The target is a YEATS family protein from an unclassified Mucilaginibacter, possibly one domain of a longer chain: MKIVSILFLLLLTLPECWGQSQPGHFDNEYKEYSTNRTDYKSWKVFVIGNPQFIKSIKQIDYTLDGTYGQQHIVVINNGDNPFFTMCNKGWGEIYIKIRISYNNGLADTFESYRVDLTSPNKRNVNLICNDR
The binder is a 71-residue miniprotein, and its starting sequence is: MKKVTLDEEPIKSKLITKEEMEKIIKNNDFKKYPADDDDGLLYVDGDYAYYFLPGGKMAIVYKYKILKEIN

Backbone model:
């Protein structure tokens, strides 16, 4: 009897319908920042769209609002961060204003993203930033 | 040479590390298919295809439903 290798089941994490509750261009992950304060999180936001969308992006401007005051972070398309990951920390309600600039001559687009620091399916204890 | 036609939108996508991508590919009995581009890796398992798009230290894996297989 042949031993069957472990299947690619890790992609079947609960619940698949969760990813359809937002338009699907951005997602986030988080983890506890320290063991002594569970409401304060390390988190990252990144582009998660179809491959054609990702390849079309030249630059993303992230503007943080809310309890942080305005913080403006610009991410360019380079070999080290092709998914436009931006890492930060915080607690409570965190909203990001997003400006997307494209390589292909399309006009800039604008989105708003609410960072999810509570849902179990966005928690990643092994979270790493895709920085240089 | 085998080819597959995939649904336009993936069922699911997930950001993973390059190390996780390599382990998933190594540890599963996927059939490798030619990708439409030079950037990603396409694998087939039954009715589903998995497209890996590596970049930097990370990758995105996309799960697609296969619409048609061409031999």
């Amino acid at each position: 009897m042949k031993i069957v290798s472990i299947l690619f089941l890790l992609l079947l994490t609960l619940p698949e319908c969760w990813g359809q509750s937002q338009p699907g261009h951005f997602d986030n992950e988080y983890k506890e920042y320290s063991t002594n304060r569970t409401d304060y999180k390390s988190w990252k936001v990144f582009v998660i769209g179809n491959p054609q969308f990702i390849k079309s992006i030249k630059q993303i401007d992230y503007t943080l609002d809310g309890t942080y005051g305005q913080q403006h972070i610009v991410v360019i398309n380079n070999g080290d961060n092709p998914f436009f990951t931006m890492c930060n920390k915080g607690w409570g309600e965190i909203y990001i204003k997003i400006r997307i600039s494209y390589n292909n001559g399309l006009a800039d687009t604008f989105e708003s993203y609410r960072v999810d620091l509570t849902s179990p399916n966005k928690r990643n204890v092994n979270l790493i930033c895709n920085d240089r | 040479m085998k080819k597959v036609t995939l649904d336009e939108e993936p069922i699911k996508s997930k950001l993973i590390t390059k190390e996780e991508m390599e382990k998933i590919i190594k540890n599963n009995d996927f059939k490798k298919y030619p990708a439409d581009d030079d950037d990603g890796l396409l694998y087939v398992d039954g009715d589903y295809a998995y497209y890996f798009l590596p970049g930097g230290k990370m990758a995105i894996v996309y799960k697609y439903k296969i619409l048609k297989e061409i031999n």

The starting binder lays strands 2, 4 and 5 against a largely greasy patch of the target. Its Leu15, Leu53, Met58 and Ile60 all pack on the target's Phe83, with Phe46, Ile48 and Pro51 close by. Around this patch the chemistry is more polar. The binder's Asp37 and Asp39 form salt bridges with the target's Lys55, and the side chain of Tyr62 hydrogen-bonds to the backbone of the target's Gly49. Every structure and every verdict on binding here is computed from a modelled interface; none is measured. Each variant below is built on the incumbent, the best design so far, and replaces it only if predicted to bind better.

The first variant is Y50R/L53G, two replacements in strand 4. In the incumbent, Tyr50 has no steady contact with the target, while Leu53 packs on the target's Pro51 and Phe83. Predicted classification for Y50R/L53G: affinity-reducing, by a wide margin. The incumbent stays. The model finds no reliable placement for the variant, so there are no new contacts to read. Glycine has no side chain to cover Pro51 and Phe83, which probably contributes, though the arginine arrives with it.

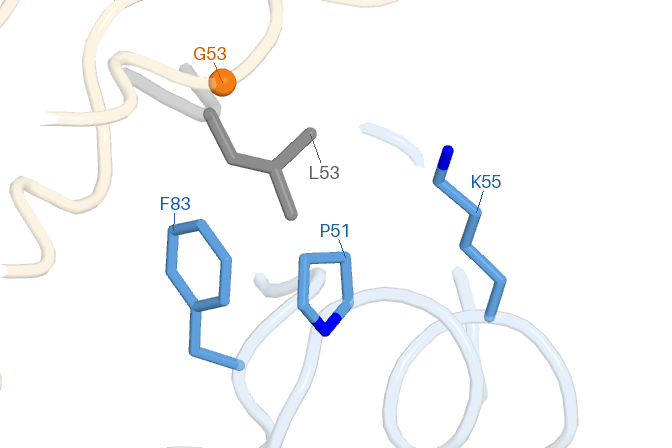
L53G laid onto the earlier design's pose, with the old side chain in gray, the new residue in orange and the target's Pro51, Lys55 and Phe83 in blue. The close-ups each come from a single predicted structure, whose polar contacts are dashed; some don't hold up in repeat predictions, and the text doesn't count them.

E9N/N28Q changes two loop residues. Glu9 only brushes the target's Asn50, and Asn28 has no lasting contact. Computationally, the binder carrying E9N/N28Q binds far less favorably than the incumbent, which is kept. Its pose cannot be trusted either. One replacement removes a negative charge and the other lengthens a side chain, but such slight contacts do not explain so large a predicted drop.

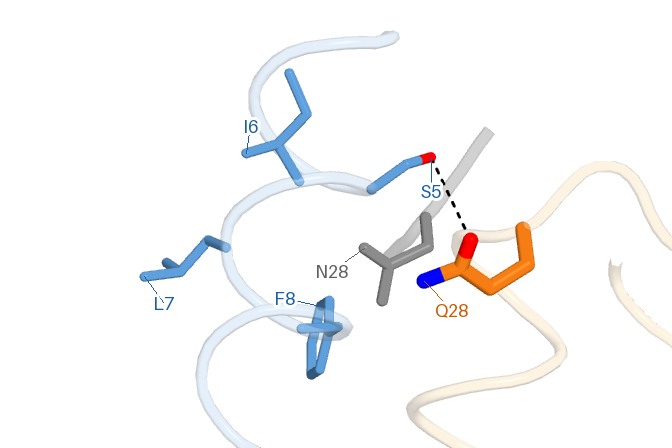
N28Q beside the target's Ser5, Ile6, Leu7 and Phe8.

D39G acts on a loop residue, Asp39, which packs on the target's Lys55 and forms a salt bridge with it. Grafting D39G onto the incumbent is predicted to loosen its grip on the target severely, so the aspartate remains. No dependable pose emerges. Glycine cannot offer a negative charge to the lysine, and that loss is a plausible cause.

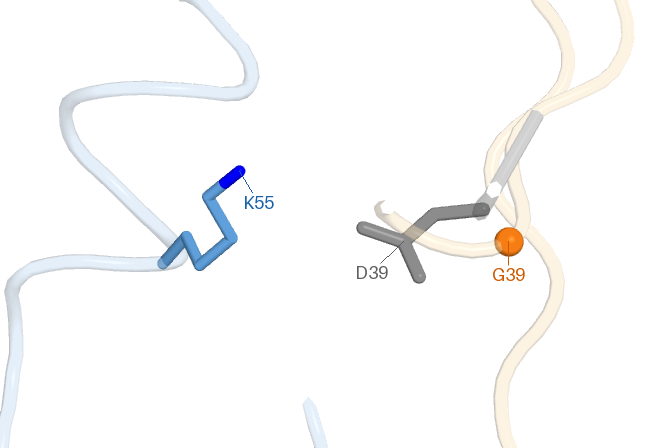
D39G next to the target's Lys55.

F30M/Y50F/P54A/Y62F spreads four replacements over a loop and strands 4 and 5. Phe30 and Tyr50 have no steady target contact, and Pro54 grazes Phe83. Tyr62 does more: it packs on the target's Gly49, Asn50 and Pro51, and its side chain hydrogen-bonds to the backbone of Gly49. Predicted classification for F30M/Y50F/P54A/Y62F: affinity-reducing. The incumbent holds. The model does not settle on a pose. Phenylalanine at 62 lacks the hydroxyl needed for that hydrogen bond, a likely handicap, but the four effects cannot be separated.

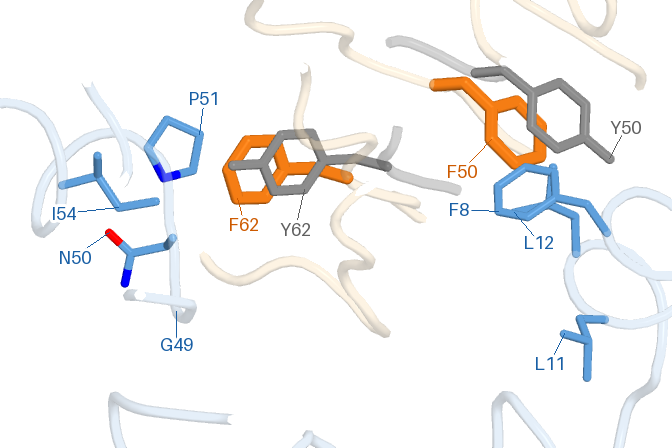
Y62F and Y50F, with the target's Phe8, Leu11, Leu12, Gly49, Asn50, Pro51 and Ile54.

A59M/I60V alters two neighbors in strand 5. Ala59 makes only light contact with the target's Phe83, whereas Ile60 packs on Ile48 and Phe83. Computationally, the binder carrying A59M/I60V binds much less favorably than the incumbent, and neither replacement is kept. Its placement is uncertain. Valine is smaller than isoleucine and may cover the greasy patch less fully, while methionine adds bulk next door; either could matter.

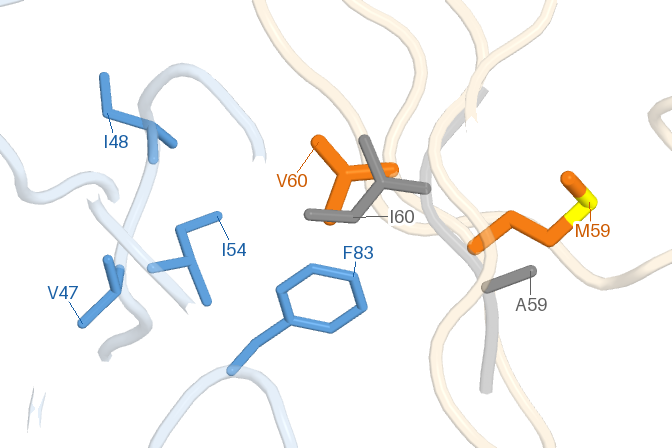
I60V and A59M near the target's Val47, Ile48, Ile54 and Phe83.

I24M/L53K/G55I/Y62F combines four replacements. Ile24, in helix 1, packs on the target's Phe8. Leu53 packs on Pro51 and Phe83, Gly55 lightly touches Gly79, Pro82, Phe83 and Asn130, and Tyr62 holds the backbone of Gly49 through its side chain. Grafting I24M/L53K/G55I/Y62F onto the incumbent is predicted to loosen its grip on the target. The design is left as it was. Again there is no pose to rely on. Lysine at 53 puts a positive charge near the target's Lys55, and phenylalanine at 62 gives up a hydroxyl; both are possible causes, neither isolated.

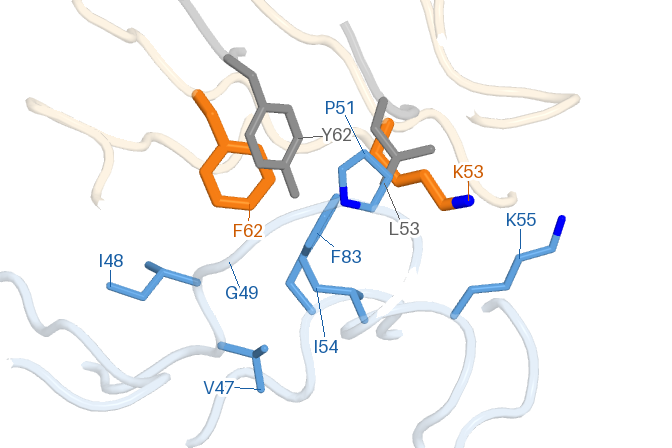
Y62F and L53K, with the target's Val47, Ile48, Gly49, Pro51, Ile54, Lys55 and Phe83.

F52V is a single replacement in strand 4, at a residue with no steady target contact. Predicted classification for F52V: affinity-reducing, strongly so. Phe52 stays. The model gives no trustworthy pose, and the contacts offer no explanation. Since valine is much smaller and not aromatic, Phe52 may matter by supporting the binder's own fold.

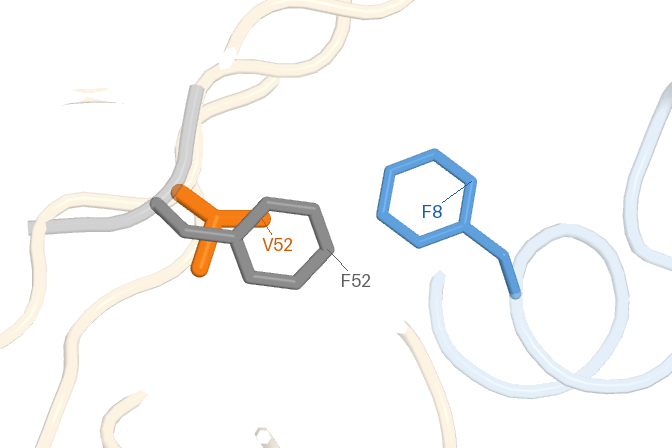
F52V, with the target's Phe8 as the nearest residue drawn.

G55S, also alone, changes the strand 4 glycine that lies lightly against the target's Gly79, Pro82, Phe83 and Asn130. Computationally, the binder carrying G55S binds far less favorably than the incumbent, so the glycine is retained. No confident arrangement is found. Serine brings a small polar group to a spot beside Pro82 and Phe83, which may be a poor match for greasy neighbors.

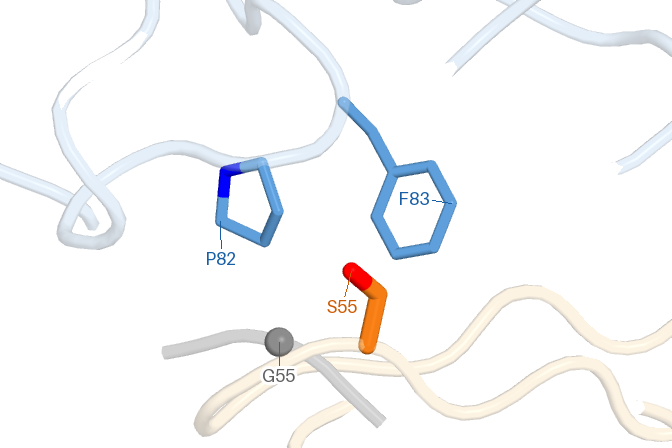
G55S beside the target's Pro82 and Phe83.

I24N/K63F pairs a helix 1 replacement with one in strand 5. Ile24 packs on the target's Phe8; Lys63 has no steady contact. Grafting I24N/K63F onto the incumbent is predicted to loosen its grip on the target greatly, and both original residues stay. The pose is unreliable. Polar asparagine is a weaker partner than isoleucine for an aromatic ring, though the change at 63 may share the blame.

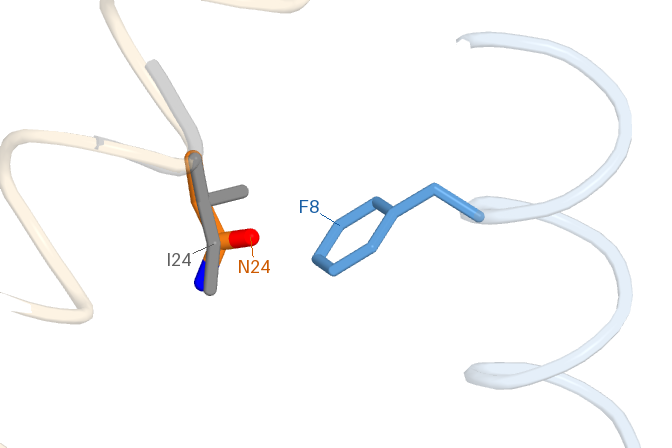
I24N facing the target's Phe8.

Y62N returns to strand 5 with one replacement. Tyr62 packs on the target's Gly49, Asn50 and Pro51, and its side chain hydrogen-bonds to the backbone of Gly49. Predicted classification for Y62N: affinity-enhancing, by a wide margin. Asn62 is carried forward in the new incumbent. Asparagine loses the packing but keeps a side-chain hydrogen bond to Gly49's backbone. Elsewhere, the binder's Ser13 now packs on the target's Pro23 and adds its own side-chain hydrogen bond to the backbone of Gly49. A smaller side chain that is still polar seems to suit this spot.

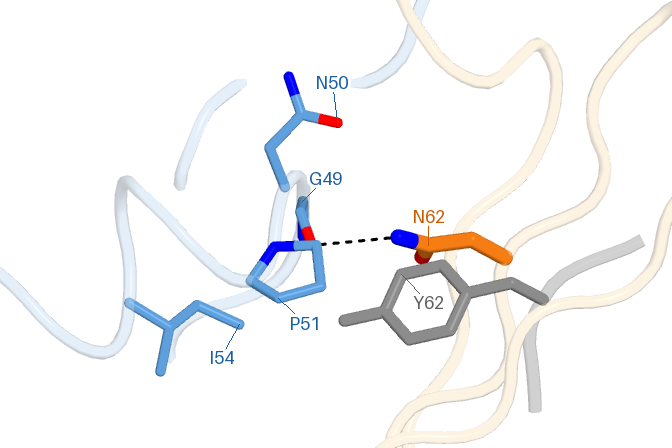
Y62N among the target's Gly49, Asn50, Pro51 and Ile54.

E20M/Y51F joins a helix 1 residue with no steady target contact, Glu20, to a strand 4 residue, Tyr51, that packs on the target's Pro51. Computationally, the binder carrying E20M/Y51F binds less favorably than the incumbent, which therefore stands. Met20 still finds no steady contact, Phe51 still packs on Pro51, and Ser13 loses its packing on Pro23. That lost contact may contribute, but nothing shows which replacement causes it.

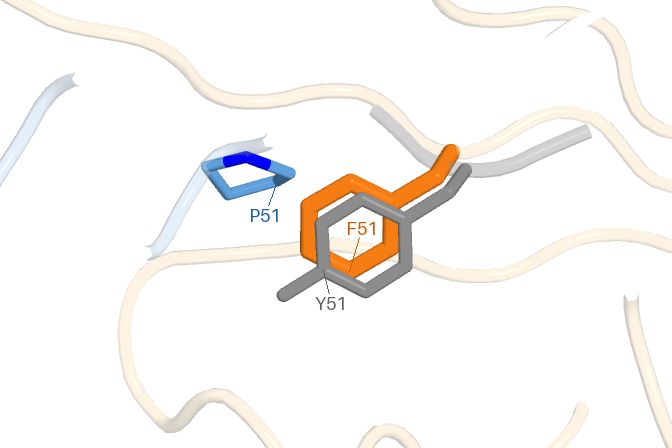
Y51F against the target's Pro51.

Y64F removes only a hydroxyl, from a strand 5 tyrosine that lightly touches the target's Pro51. Grafting Y64F onto the incumbent is predicted to loosen its grip on the target sharply. Tyr64 remains. The model cannot place the variant with confidence. The light contact does not account for the size of the drop, but the hydroxyl itself appears to matter.

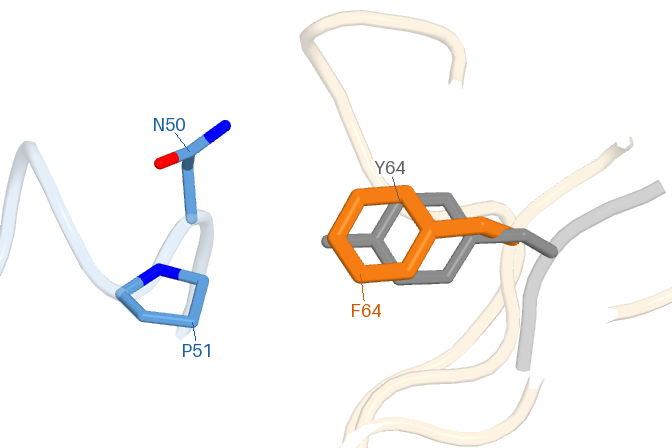
Y64F near the target's Asn50 and Pro51.

K12R/L53W/P54I/G55L makes one replacement in strand 2 and three in a row in strand 4. Lys12 brushes the target's Glu16 and Pro23, Leu53 packs on Pro51 and Lys55, and Pro54 and Gly55 make only light contact around Phe83. Predicted classification for K12R/L53W/P54I/G55L: affinity-enhancing. All four replacements enter the incumbent. Trp53 packs on Pro51, Ile54, Lys55 and Phe83, and Leu55 packs on Pro82 and Phe83. Arg12 touches more residues, though lightly, and Ile54 has no steady contact. The salt bridge from Asp39 to Lys55 disappears. The larger greasy side chains at 53 and 55 probably outweigh that loss, but the credit belongs to the group.

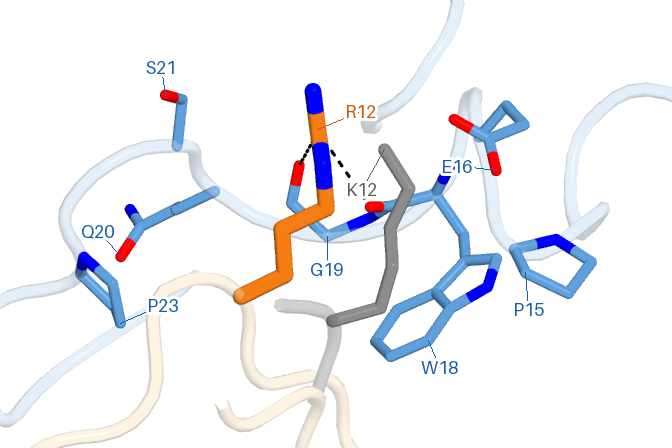
K12R, with the target's Pro15, Glu16, Trp18, Gly19, Gln20, Ser21 and Pro23.

L15F/Y51F replaces a strand 2 leucine that packs on the target's Phe46 and Phe83, and the strand 4 tyrosine that packs on Pro51. Computationally, the binder carrying L15F/Y51F binds far less favorably than the incumbent, and neither replacement is adopted. No dependable pose results. Phenylalanine is bulkier than leucine and may fit poorly at 15, but the pair leaves that unsettled.

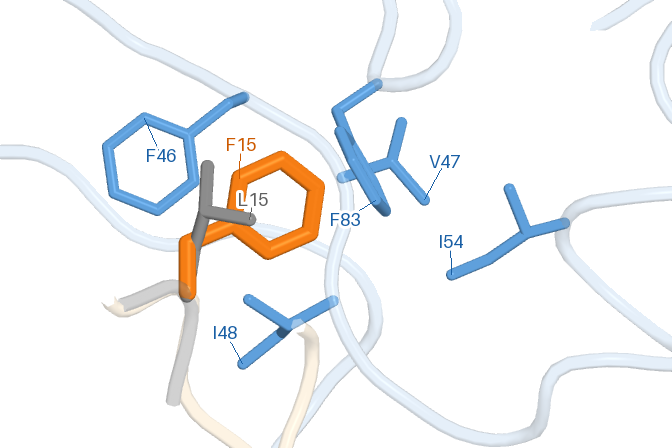
L15F laid onto the earlier design's pose, with the target's Phe46, Val47, Ile48, Ile54 and Phe83.

R12M/L55I revisits two recently changed positions. Arg12 lies loosely over the target's Glu16, Cys17, Trp18, Gln20, Ser21 and Pro23, while Leu55 packs on Pro82 and Phe83. Grafting R12M/L55I onto the incumbent is predicted to improve its grip on the target, and both replacements are carried forward. Met12 packs on Trp18, and Ile55 keeps the contacts of Leu55. Ile24 now packs on Trp18 too, and the side chain of Asn28 hydrogen-bonds to the backbone of the target's Thr13. An uncharged, greasy side chain at 12 plausibly suits the tryptophan better than arginine does.

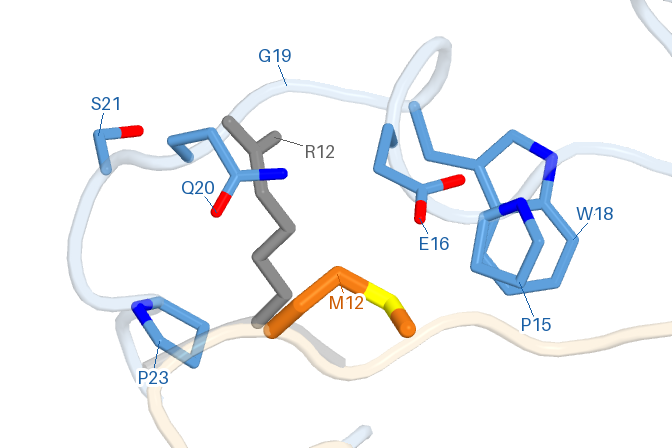
R12M, with the target's Pro15, Glu16, Trp18, Gly19, Gln20, Ser21 and Pro23.

L15F now stands alone, again at the leucine packed on the target's Phe46 and Phe83. Predicted classification for L15F: affinity-reducing, by a wide margin. Leu15 is kept. The pose is not reliable, but with no companion replacement the penalty belongs to phenylalanine itself, most likely because of its bulk or shape.

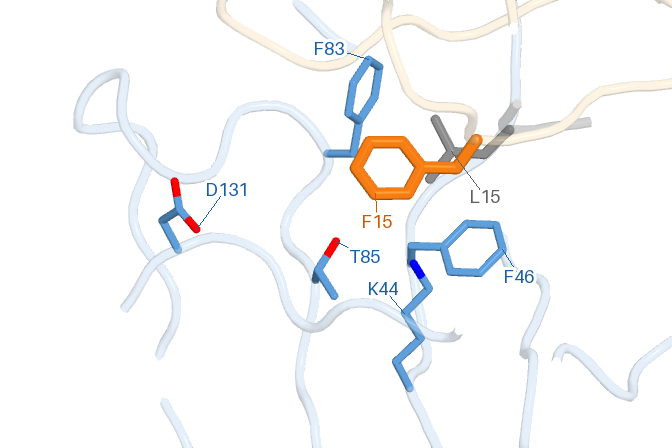
L15F, with the target's Lys44, Phe46, Phe83, Thr85 and Asp131.

S13H/N27A/Y50W/I60L touches four contact residues. Ser13 packs on the target's Pro23 and Ile48 and hydrogen-bonds through its side chain to the backbone of Gly49. Asn27 packs on Thr13, Tyr50 on Pro15, and Ile60 on Ile48 and Phe83. Computationally, the binder carrying S13H/N27A/Y50W/I60L binds much less favorably than the incumbent, which is retained. The whole pose shifts. His13 packs on Asp27 and Ile48 and hydrogen-bonds to Asp27, but Ala27 and Trp50 have no steady contact, and Leu60 keeps only Phe83. Ile24 loses Trp18, and Asn28 loses its hydrogen bond to Thr13. The larger histidine may help push the binder out of place, though any of the four could do so.

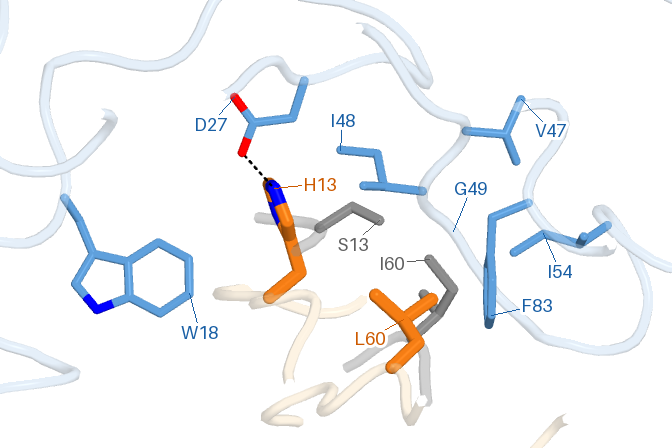
S13H and I60L, with the target's Trp18, Asp27, Val47, Ile48, Gly49, Ile54 and Phe83.

K14Q/Y64D pairs strand 2 with strand 5. Lys14 brushes the target's Asn121, and the side chain of Tyr64 hydrogen-bonds to Asn50. Grafting K14Q/Y64D onto the incumbent is predicted to loosen its grip on the target heavily. Both replacements are dropped. The model reaches no settled pose. Aspartate is shorter than tyrosine, negatively charged and not aromatic, so it is a doubtful substitute, but the loss of Lys14's charge may also count.

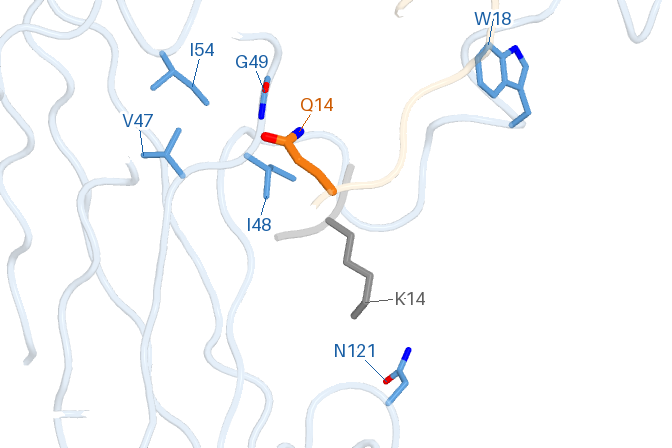
K14Q, with the target's Trp18, Val47, Ile48, Gly49, Ile54 and Asn121.

L15Y tries the other common aromatic at the strand 2 leucine that packs on the target's Phe46 and Phe83. Predicted classification for L15Y: affinity-reducing, again strongly. Leu15 stays in the incumbent. Here the pose can be read: Tyr15 still packs on Phe46 and Phe83, and it gains packing and a hydrogen bond with Asp131. The added contacts do not explain the drop; a ring may simply be too large for this position.

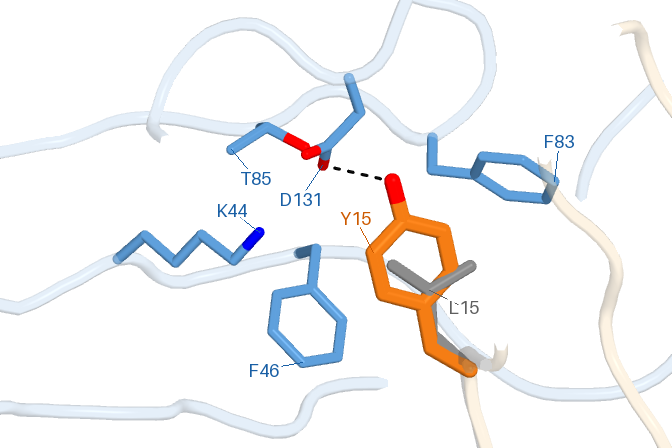
L15Y, with the target's Lys44, Phe46, Phe83, Thr85 and Asp131.

The best design overall is the incumbent that carries K12M, L53W, P54I, G55I and Y62N relative to the start, and it is predicted to bind far better than the starting binder: MKKVTLDEEPIMSKLITKEEMEKIIKNNDFKKYPADDDDGLLYVDGDYAYYFWIIGKMAIVNKYKILKEIN

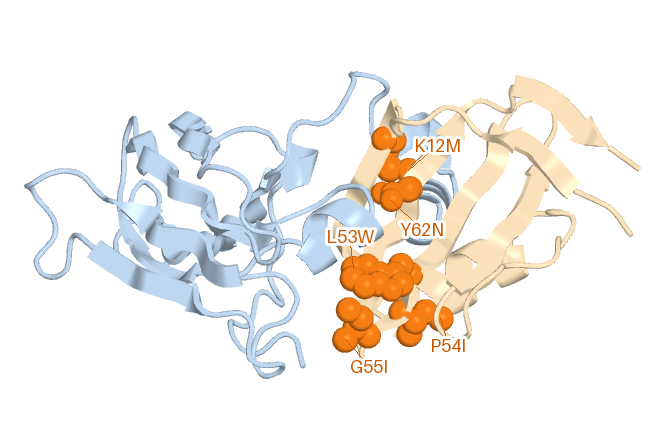
The whole modelled complex, with the target in pale blue, the binder in pale orange and the side chains that differ from the start as orange spheres.

What the predictions favor is a greasy core with well-placed polar contacts at its edge. The core faces the target's Phe83, Phe46, Ile48 and Pro51. At binder position 15 it wants leucine, since phenylalanine alone and tyrosine alone are both predicted to cost a great deal. Isoleucine at 60 is the safest choice, although valine and leucine there were tried only alongside other replacements. Position 53 seems to reward a broad greasy side chain such as tryptophan; glycine and lysine appear only in variants that fare worse. At 55, leucine and then isoleucine sit in improved designs and serine alone does badly, yet isoleucine also appears in an earlier combination that loses, so the surroundings matter.

Near the target's Trp18, methionine at 12 and isoleucine at 24 supply greasy contact. At the edge, position 62 wants a compact polar side chain that can reach the backbone of Gly49: asparagine does well, while phenylalanine appears only in losing combinations. Serine at 13 reaches the same backbone. Tyrosine at 64 should keep its hydroxyl, which in the best design hydrogen-bonds to Asn50.

Two cautions remain. Asp39 is best left alone, because glycine there is predicted to be very harmful, even though its salt bridge to Lys55 is absent from the best design. Phe52 touches nothing on the target steadily, yet shrinking it is also predicted to be costly, so a residue without contacts is not necessarily free to change. One possible place to improve is the binder's Asp45, which sits close to the target's Glu16, where two negative charges should repel; no replacement was tried there.